Our target is a phage protein from Enterobacteriaceae, possibly a single domain of it. The site we care about combines small hydrophobic side chains on strands, proline-bearing loops and a nearby helix, with acidic residues scattered among them. Our binder is a nanobody of 125 residues. Every structure and binding outcome I describe is computed, and nothing has been measured.

Here is the target: MDELKTIFLTNLTEAPIHILAKNDEGGIENVVVAPLEVVSVPAATLQIGGVKQFLDEKRLKQVSAAEAKKLQKEHDGVVESDDE

And here is the starting nanobody: EVQLVESGGGLVQAGGSLRLFCAASGFTISNYDMAWLRQAPGKRREWVAYIYPNGKAFYADSVRDRFTISRDNAKNTVSLQMNSLKPEDTAIYFCAAFRRVRGRDGFYGYTGGHWGQGTQVTVSS

In silico complex, binder last:
């Protein structure tokens, strides 16, 4: 799998989820996935054990880019305020 | 300097009410997700309530219908109204803020947040 490829993870719960994710520089950074929100991360993030646990528990789900855009559009009210 | 300062904690009898406040300084909360979390003795920190910049709120099942998170962007504060308190609500309550960061693909991520030092809430029977 191309570990630099972007994937999309959605939080299926109404609770925030804290994960460790790969950043663009190859390091690791903390990410909070807001309730019912979607984030984009490098595919290498799937190798991180905490992320695997959330996927197995069905609290996170990997979704297609098309579904990710649909989910983000449903929540645009909170993300559009950051668009300068 | 960025700060979140919680206040309003104290001792209250079961069935009572308490209102917590969180004052932010060094940044404006308008574009931040805000949250309350709590940590009881001997337990892991757990989330309590989460509120979007537009005011949409989410609650842990254990506090749903009893607690209300609110934000006042003009005053740069977040509050937590806690009604029908139970001894199991006893904990240190923390305010947190999470900044949205725009990624290259147009999707938002969140970076690590700002945290307060907490305020103690004790509910006696």
């Amino acid at each position: 799998m191309d570990e630099l490829k972007t994937i999309f993870l959605t939080n299926l719960t109404e609770a925030p989820i804290h994960i460790l994710a790969k950043n663009d520089e190859g390091g690791i950074e903390n990410v909070v996935v807001a309730p019912l929100e979607v984030v984009s991360v490098p595919a290498a993030t799937l190798q991180i054990g905490g992320v695997k646990q959330f996927l197995d528990e069905k609290r996170l789900k990997q979704v297609s880019a098309a579904e990710a855009k649909k989910l983000q559009k449903e929540h645009d009210g909170v993300v559009e305020s950051d668009d300068e | 300097e960025v700060q979140l300062v919680e206040s309003g904690g104290g001792l209250v009898q079961a069935g009572g009410s308490l209102r917590l406040f969180c004052a932010a300084s060094g940044f404006t909360i308008s574009n931040y997700d805000m949250a309350w979390l709590r940590q009881a003795p001997g337990k892991r920190r757990e989330w309590v309530a989460y509120i979007y910049p537009n005011g949409k709120a989410f609650y842990a099942d254990s506090v749903r219908d009893r607690f209300t998170i609110s934000r006042d962007n003009a005053k740069n504060t977040v509050s937590l109204q806690m009604n029908s308190l139970k001894p199991e609500d006893t904990a240190i309550y923390f305010c947190a803020a999470f900044r949205r960061v725009r990624g290259r693909d147009g999707f938002y991520g969140y970076t690590g947040g700002h945290w307060g030092q907490g305020t103690q809430v004790t509910v006696s029977s």

I number each chain sequentially, without an antibody scheme. At the outset, the binder's Trp47, Tyr50, Tyr52 and Phe58 meet the target loops around Pro16 and Pro35. From CDR3, Phe98 rests on the target's strands, while Phe107 reaches its helix.

We begin with isoleucine in place of Tyr50, a CDR2 residue lying against the target's Pro16, Ala34 and Pro35. This substitution is a predicted loss for binding. The variant has no reliable pose, but I suspect that a shorter, branched side chain cannot cover the prolines as a flat ring does.

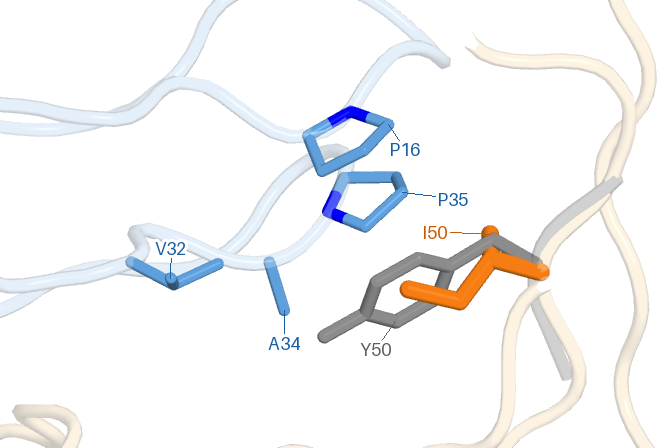
Isoleucine (orange) in place of Tyr50 (gray), laid onto the earlier pose, with target Pro16, Val32, Ala34 and Pro35 in blue. Here and below, any dashes link polar atoms that lie close in one sampled model; the description keeps to bonds found in a majority of the models.

Next comes proline in place of Asp33 in CDR1, with isoleucine in place of Thr111 in CDR3. The old residues just graze target Ala34 and Asn30, respectively. In this variant, the modelled bond with the target is weaker than in the starting design. No dependable pose emerges, so contacts cannot tell us which substitution hurts.

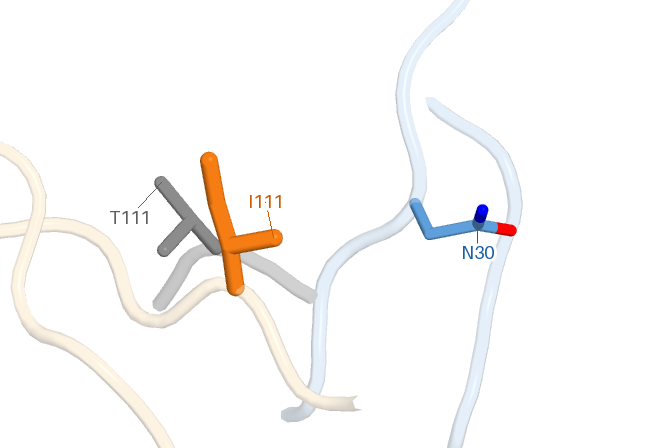
Isoleucine in place of Thr111, overlaid on the earlier pose near target Asn30.

Now consider tryptophan in place of Phe98, whose ring sits on target His18 and Val32. Predicted affinity is about retained, and we keep the starting design. Tryptophan has the same partners, while the binder's Tyr108 picks up target Gln72. The larger ring apparently fits without adding much.

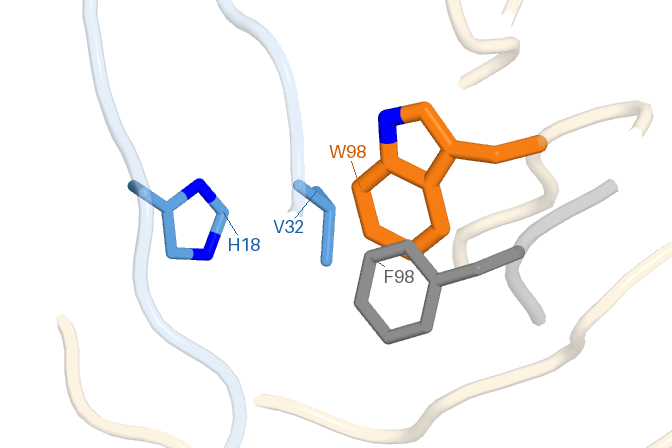
Tryptophan in place of Phe98, beside target His18 and Val32.

Take tyrosine in place of that same Phe98, together with arginine in place of Lys56, a CDR2 residue with no lasting target contact. I'd call this pair a predicted winner, and it becomes the best design so far. Tyr98 rests on target Val32, Arg56 brushes target Leu36, and the binder's Tyr108 again meets Gln72. These modest changes don't clearly explain the gain, and neither substitution can claim it alone.

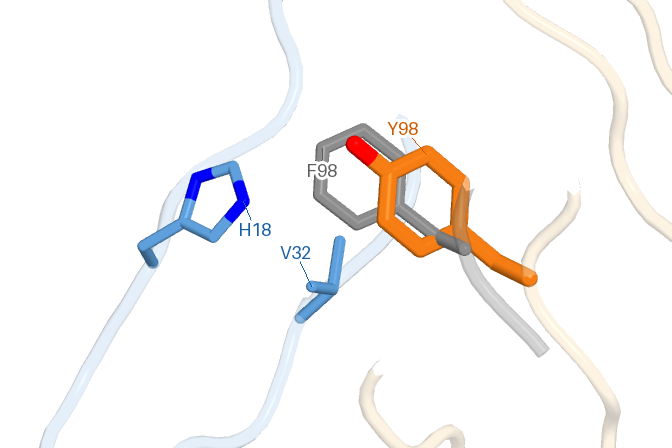
Tyrosine in place of Phe98, with target His18 and Val32.

On that background we try arginine in place of Tyr110, a CDR3 residue that skims target Asn30, Val31, Val32, Glu37 and His75. With this substitution, the binder is expected to bind about as tightly, so it is not kept. Arg110 lies against Val32, hydrogen-bonds to it backbone to backbone, and forms a salt bridge with Glu37. The binder's Tyr52 also gains target Ala34. Perhaps the cost of stripping water from the charges offsets these contacts.

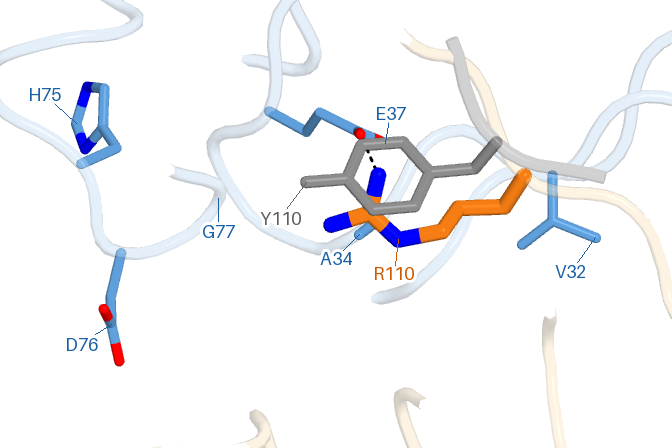
Arginine in place of Tyr110, near target Val32, Glu37 and His75.

Another variant has threonine in place of Tyr52 in CDR2 and serine in place of Tyr108 in CDR3. Tyr52 hydrogen-bonds to the target's Pro35 backbone and leans on its His75, while Tyr108 leans on its Gln72. Introduced into the best design so far, the pair produces a large loss in predicted binding. The binder cannot be placed with confidence. Both replacements keep a hydroxyl but probably lack the reach and surface of the rings.

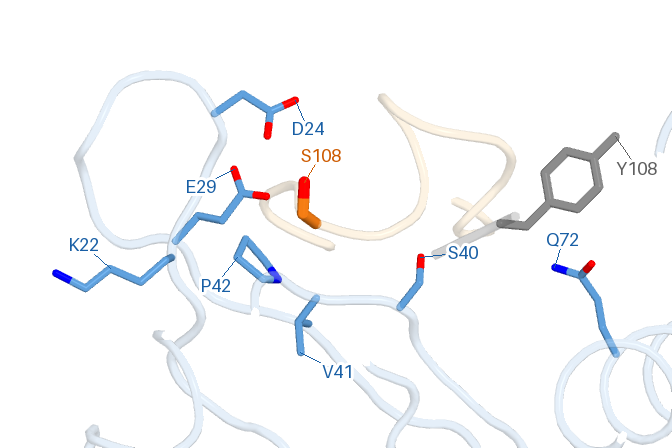
Serine in place of Tyr108, laid onto the earlier pose, with target residues including Ser40, Val41 and Gln72.

Then we have leucine in place of Tyr52, with lysine in place of Arg104. That CDR3 arginine hydrogen-bonds to the target's Leu4 backbone and pairs with its Asp24. The combination is a computed loss for binding, with no trustworthy pose. Leucine cannot supply tyrosine's hydrogen bond, and lysine keeps the charge but has fewer hydrogen-bond donors, so either could matter.

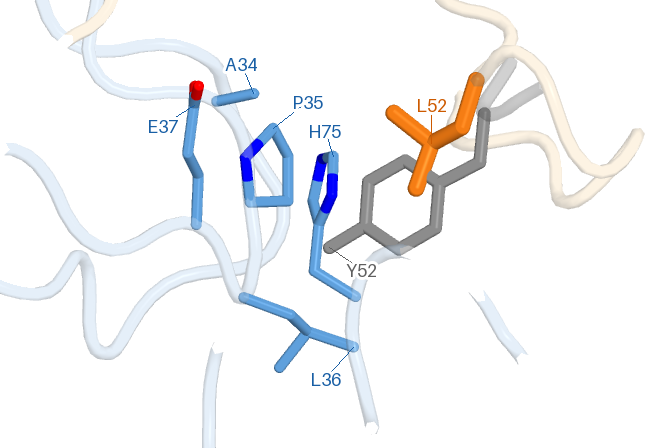
Leucine in place of Tyr52, near target Ala34, Pro35 and His75.

Leucine in place of Tyr52 returns, now with tyrosine in place of Arg100, a CDR3 residue without a consistent target partner. In this variant, the predicted bond is weaker than in the best design so far. The pose is again uncertain. The shared leucine makes me suspect position 52, although it is not tested alone.

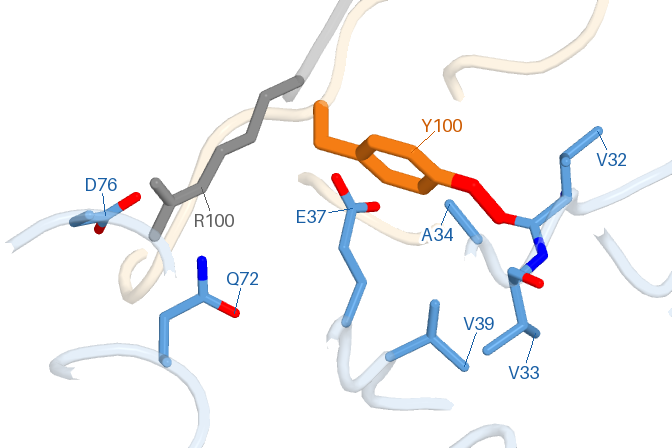
Tyrosine in place of Arg100, with target residues including Glu37, Gln72 and Asp76.

What about tyrosine in place of both Asp33 and Gly106? The aspartate lightly touches target Ala34 and His75, and the CDR3 glycine has no stable contact. Modelled affinity is diminished versus the best design so far. Crowding by the new rings is plausible, but there is no reliable pose in which to check it.

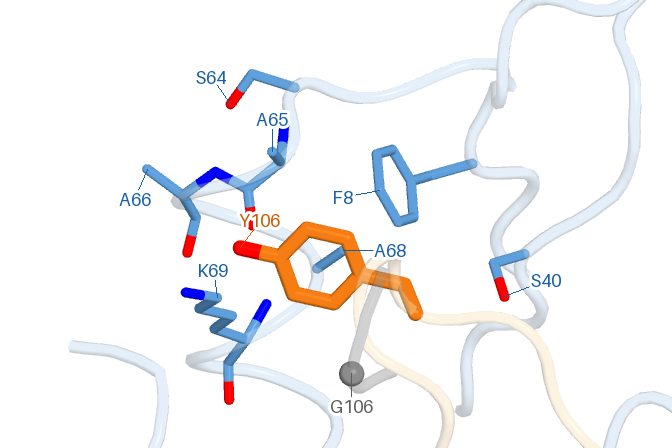
Tyrosine in place of Gly106, overlaid on the earlier pose near target Phe8, Ser40, Ala68 and Lys69.

We turn to lysine in place of Tyr110, with its glancing contacts around target Val32, and alanine in place of Gly113, which makes no regular contact from CDR3. I'd call this a winner for predicted binding, and both substitutions go forward. The pose shifts, and the binder's Tyr108 leaves target Gln72. Lys110 lies against target Val32 and Glu37, with a backbone hydrogen bond to the first and a salt bridge to the second. Arginine made similar bonds without a gain, so Ala113, though it has no steady partner, may contribute by stiffening the loop.

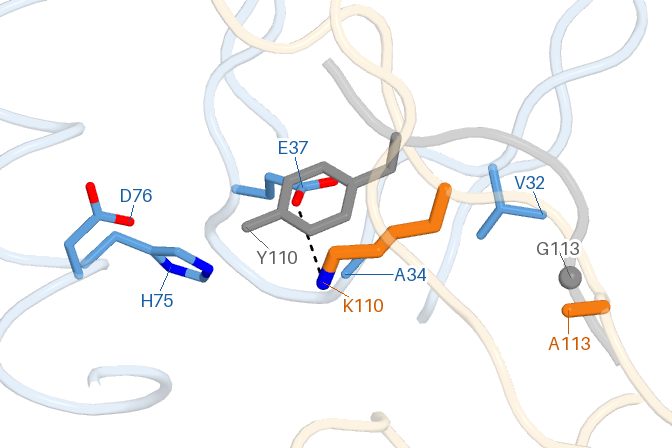
Lysine in place of Tyr110 and alanine in place of Gly113, with target Val32, Glu37 and His75.

From there we try threonine in place of Asn31, a CDR1 residue with no lasting contact, and aspartate in place of Gly106, which now grazes target Ser40. With these, the binder is expected to bind about as tightly, and we leave them behind. The pose moves, but Thr31 finds no partner and Asp106 only brushes target Gln72, which may be why little changes.

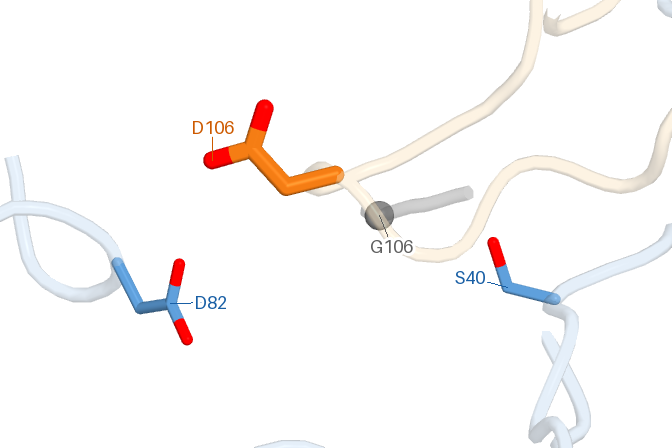
Aspartate in place of Gly106, with target Ser40 and Asp82.

Next is histidine in place of Arg104, the salt-bridge partner of target Asp24. Introduced into the best design so far, it produces a loss in computed binding. His104 makes no stable contact, and the binder's Lys110 loses its hold on Glu37 and its backbone bond to Val32. Elsewhere, binder Arg100 pairs with target Glu37, and binder Asp105 and Phe107 reach target Ser40, evidently without compensating. Histidine is probably too short, and too seldom charged, to stand in for arginine.

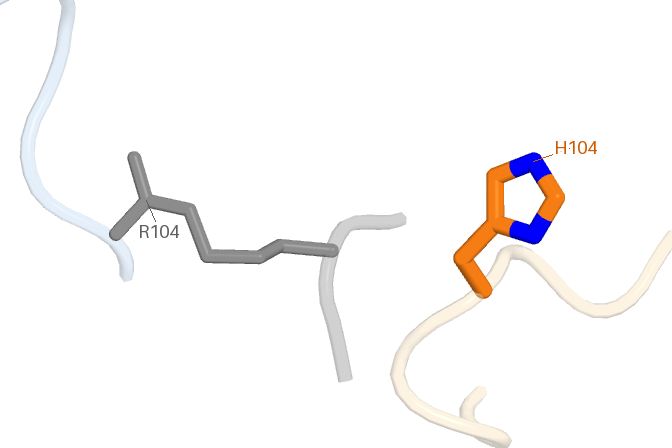
Histidine in place of Arg104, with the old binder laid onto the new pose.

Now take glutamate in place of Phe58 in CDR2 and methionine in place of Gly109 in CDR3. The ring covers target Glu14, Pro35 and Leu36, while the glycine skims target Val32, Glu37 and Val39. The pair is a large predicted loss for binding, and no convincing pose remains. Trading a hydrophobic ring for a negative charge beside Glu14 looks unfavorable, though methionine may share the blame.

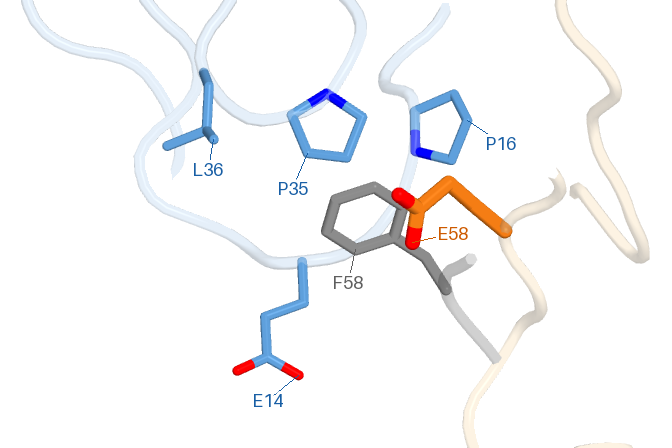
Glutamate in place of Phe58, beside target Glu14, Pro16, Pro35 and Leu36.

Consider leucine in place of Gly106, near target Ser40, and isoleucine in place of Lys110, the partner of target Val32 and Glu37. In this variant, the modelled bond is about as strong as in the best design so far, which stays unchanged. In a shifted pose, Leu106 meets target Asp24, and Ile110 keeps the backbone bond to Val32. The salt bridge thus seems dispensable, unless the leucine makes up for it.

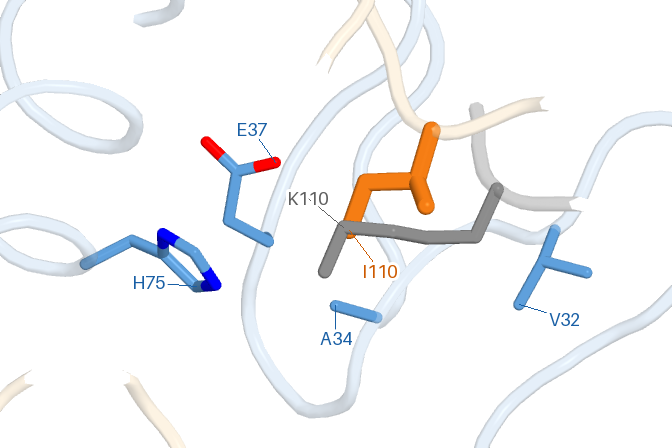
Isoleucine in place of Lys110, with target Val32, Ala34, Glu37 and His75.

Here is asparagine in place of Tyr52, with leucine in place of the lightly engaged Gly109. By now Tyr52 contacts target Ala34, His75 and Val79, besides bonding to the Pro35 backbone. Predicted affinity is sharply diminished, and the pose is unresolved. Asparagine is polar but probably cannot replace the ring's packing, and leucine's share is unknown.

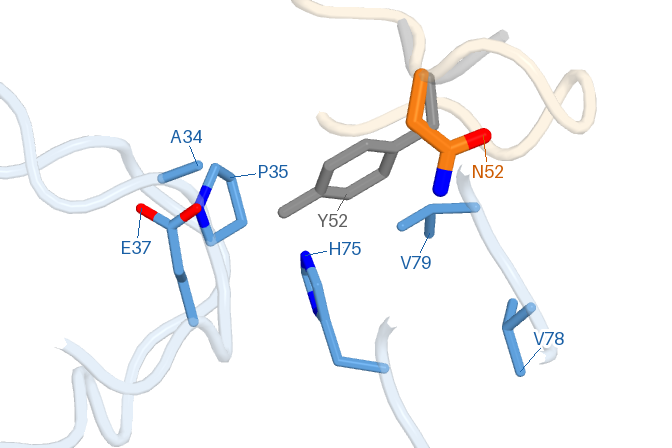
Asparagine in place of Tyr52, laid onto the earlier pose near target Ala34, Pro35, His75 and Val79.

Another pairing puts leucine in place of Tyr52 and alanine in place of Tyr108, which currently rests on target Val41. I'd call this a heavy loser for predicted binding. No pose is dependable, but both variants that remove these two tyrosines fall far, suggesting that the rings help anchor CDR2 and CDR3.

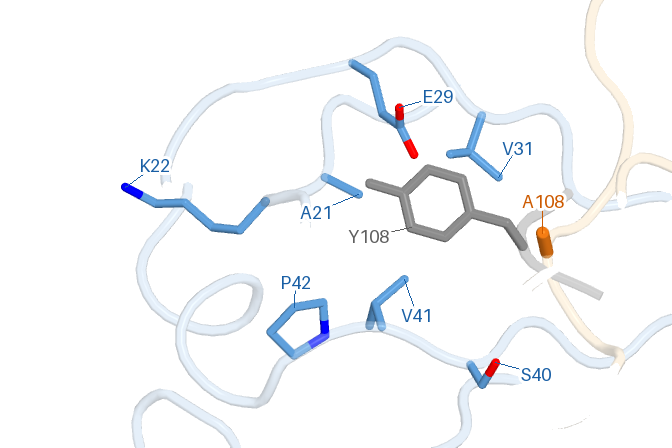
Alanine in place of Tyr108, with target residues including Ser40, Val41 and Pro42.

Now we try asparagine in place of Gly109, which only grazes target Val32, Glu37 and Val39. With this substitution, the binder is expected to bind far more tightly, and we keep it. Asn109 settles against Val39 and hydrogen-bonds to both the backbone and the side chain of target Ser40. As the pose shifts, the binder's Asp33 and Pro53 engage target His75, while its Lys110 loses packing against Glu37 but keeps the salt bridge. The credit belongs to one substitution, probably because a compact amide can both donate and accept hydrogen bonds along this strand.

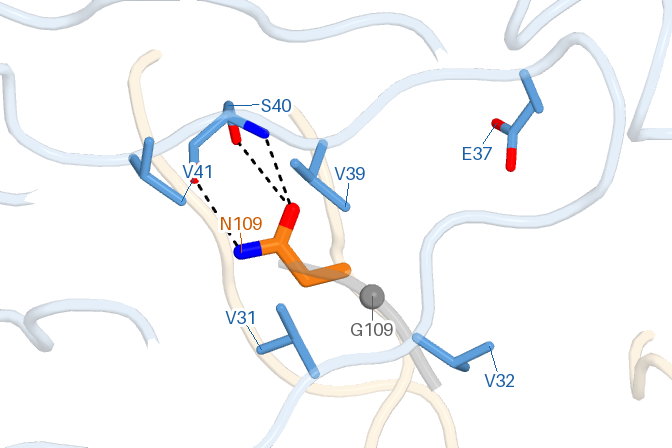
Asparagine in place of Gly109, near target Val32, Glu37, Val39 and Ser40.

That variant is the best overall, predicted to bind far better than the start. It carries Arg56, Tyr98, Asn109, Lys110 and Ala113.

Here is its sequence: EVQLVESGGGLVQAGGSLRLFCAASGFTISNYDMAWLRQAPGKRREWVAYIYPNGRAFYADSVRDRFTISRDNAKNTVSLQMNSLKPEDTAIYFCAAYRRVRGRDGFYNKTGAHWGQGTQVTVSS

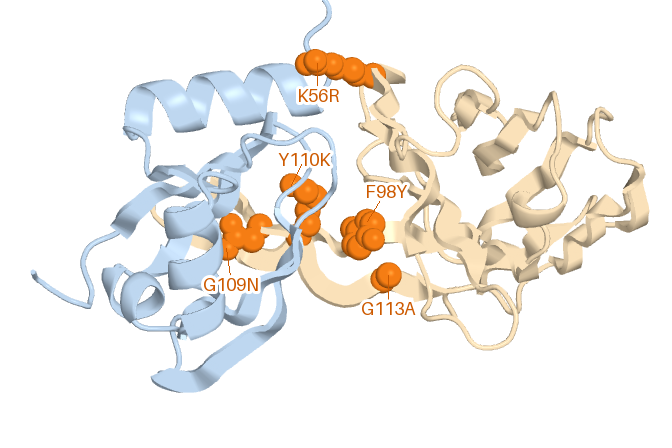
The whole final complex, with the target pale blue, the binder pale orange and side chains that differ from the start as orange spheres.

So what does this target want from a binder? The predictions most clearly favor asparagine at 109, bonding to target Ser40, and arginine at 104, reaching target Asp24. They favor aromatic rings at binder positions 50, 52 and 58 over the target's proline loops, and at 108 by its helix, although only Tyr50 is tested alone. The binder's Trp47 and Phe107 also carry the interface but are never varied.

Binder position 98 accepts different aromatic rings, with tyrosine favored in company with Arg56. Position 110 keeps its backbone bond to target Val32 with either charged or hydrophobic side chains, and lysine there gains in company with Ala113.

The predictions discourage shrinking the anchoring rings, shortening Arg104 and putting an acid at 58 beside target Glu14. On the evidence of paired substitutions only, they also discourage proline or tyrosine at 33 and bulky hydrophobic side chains at 109, where a small amide is the favored choice.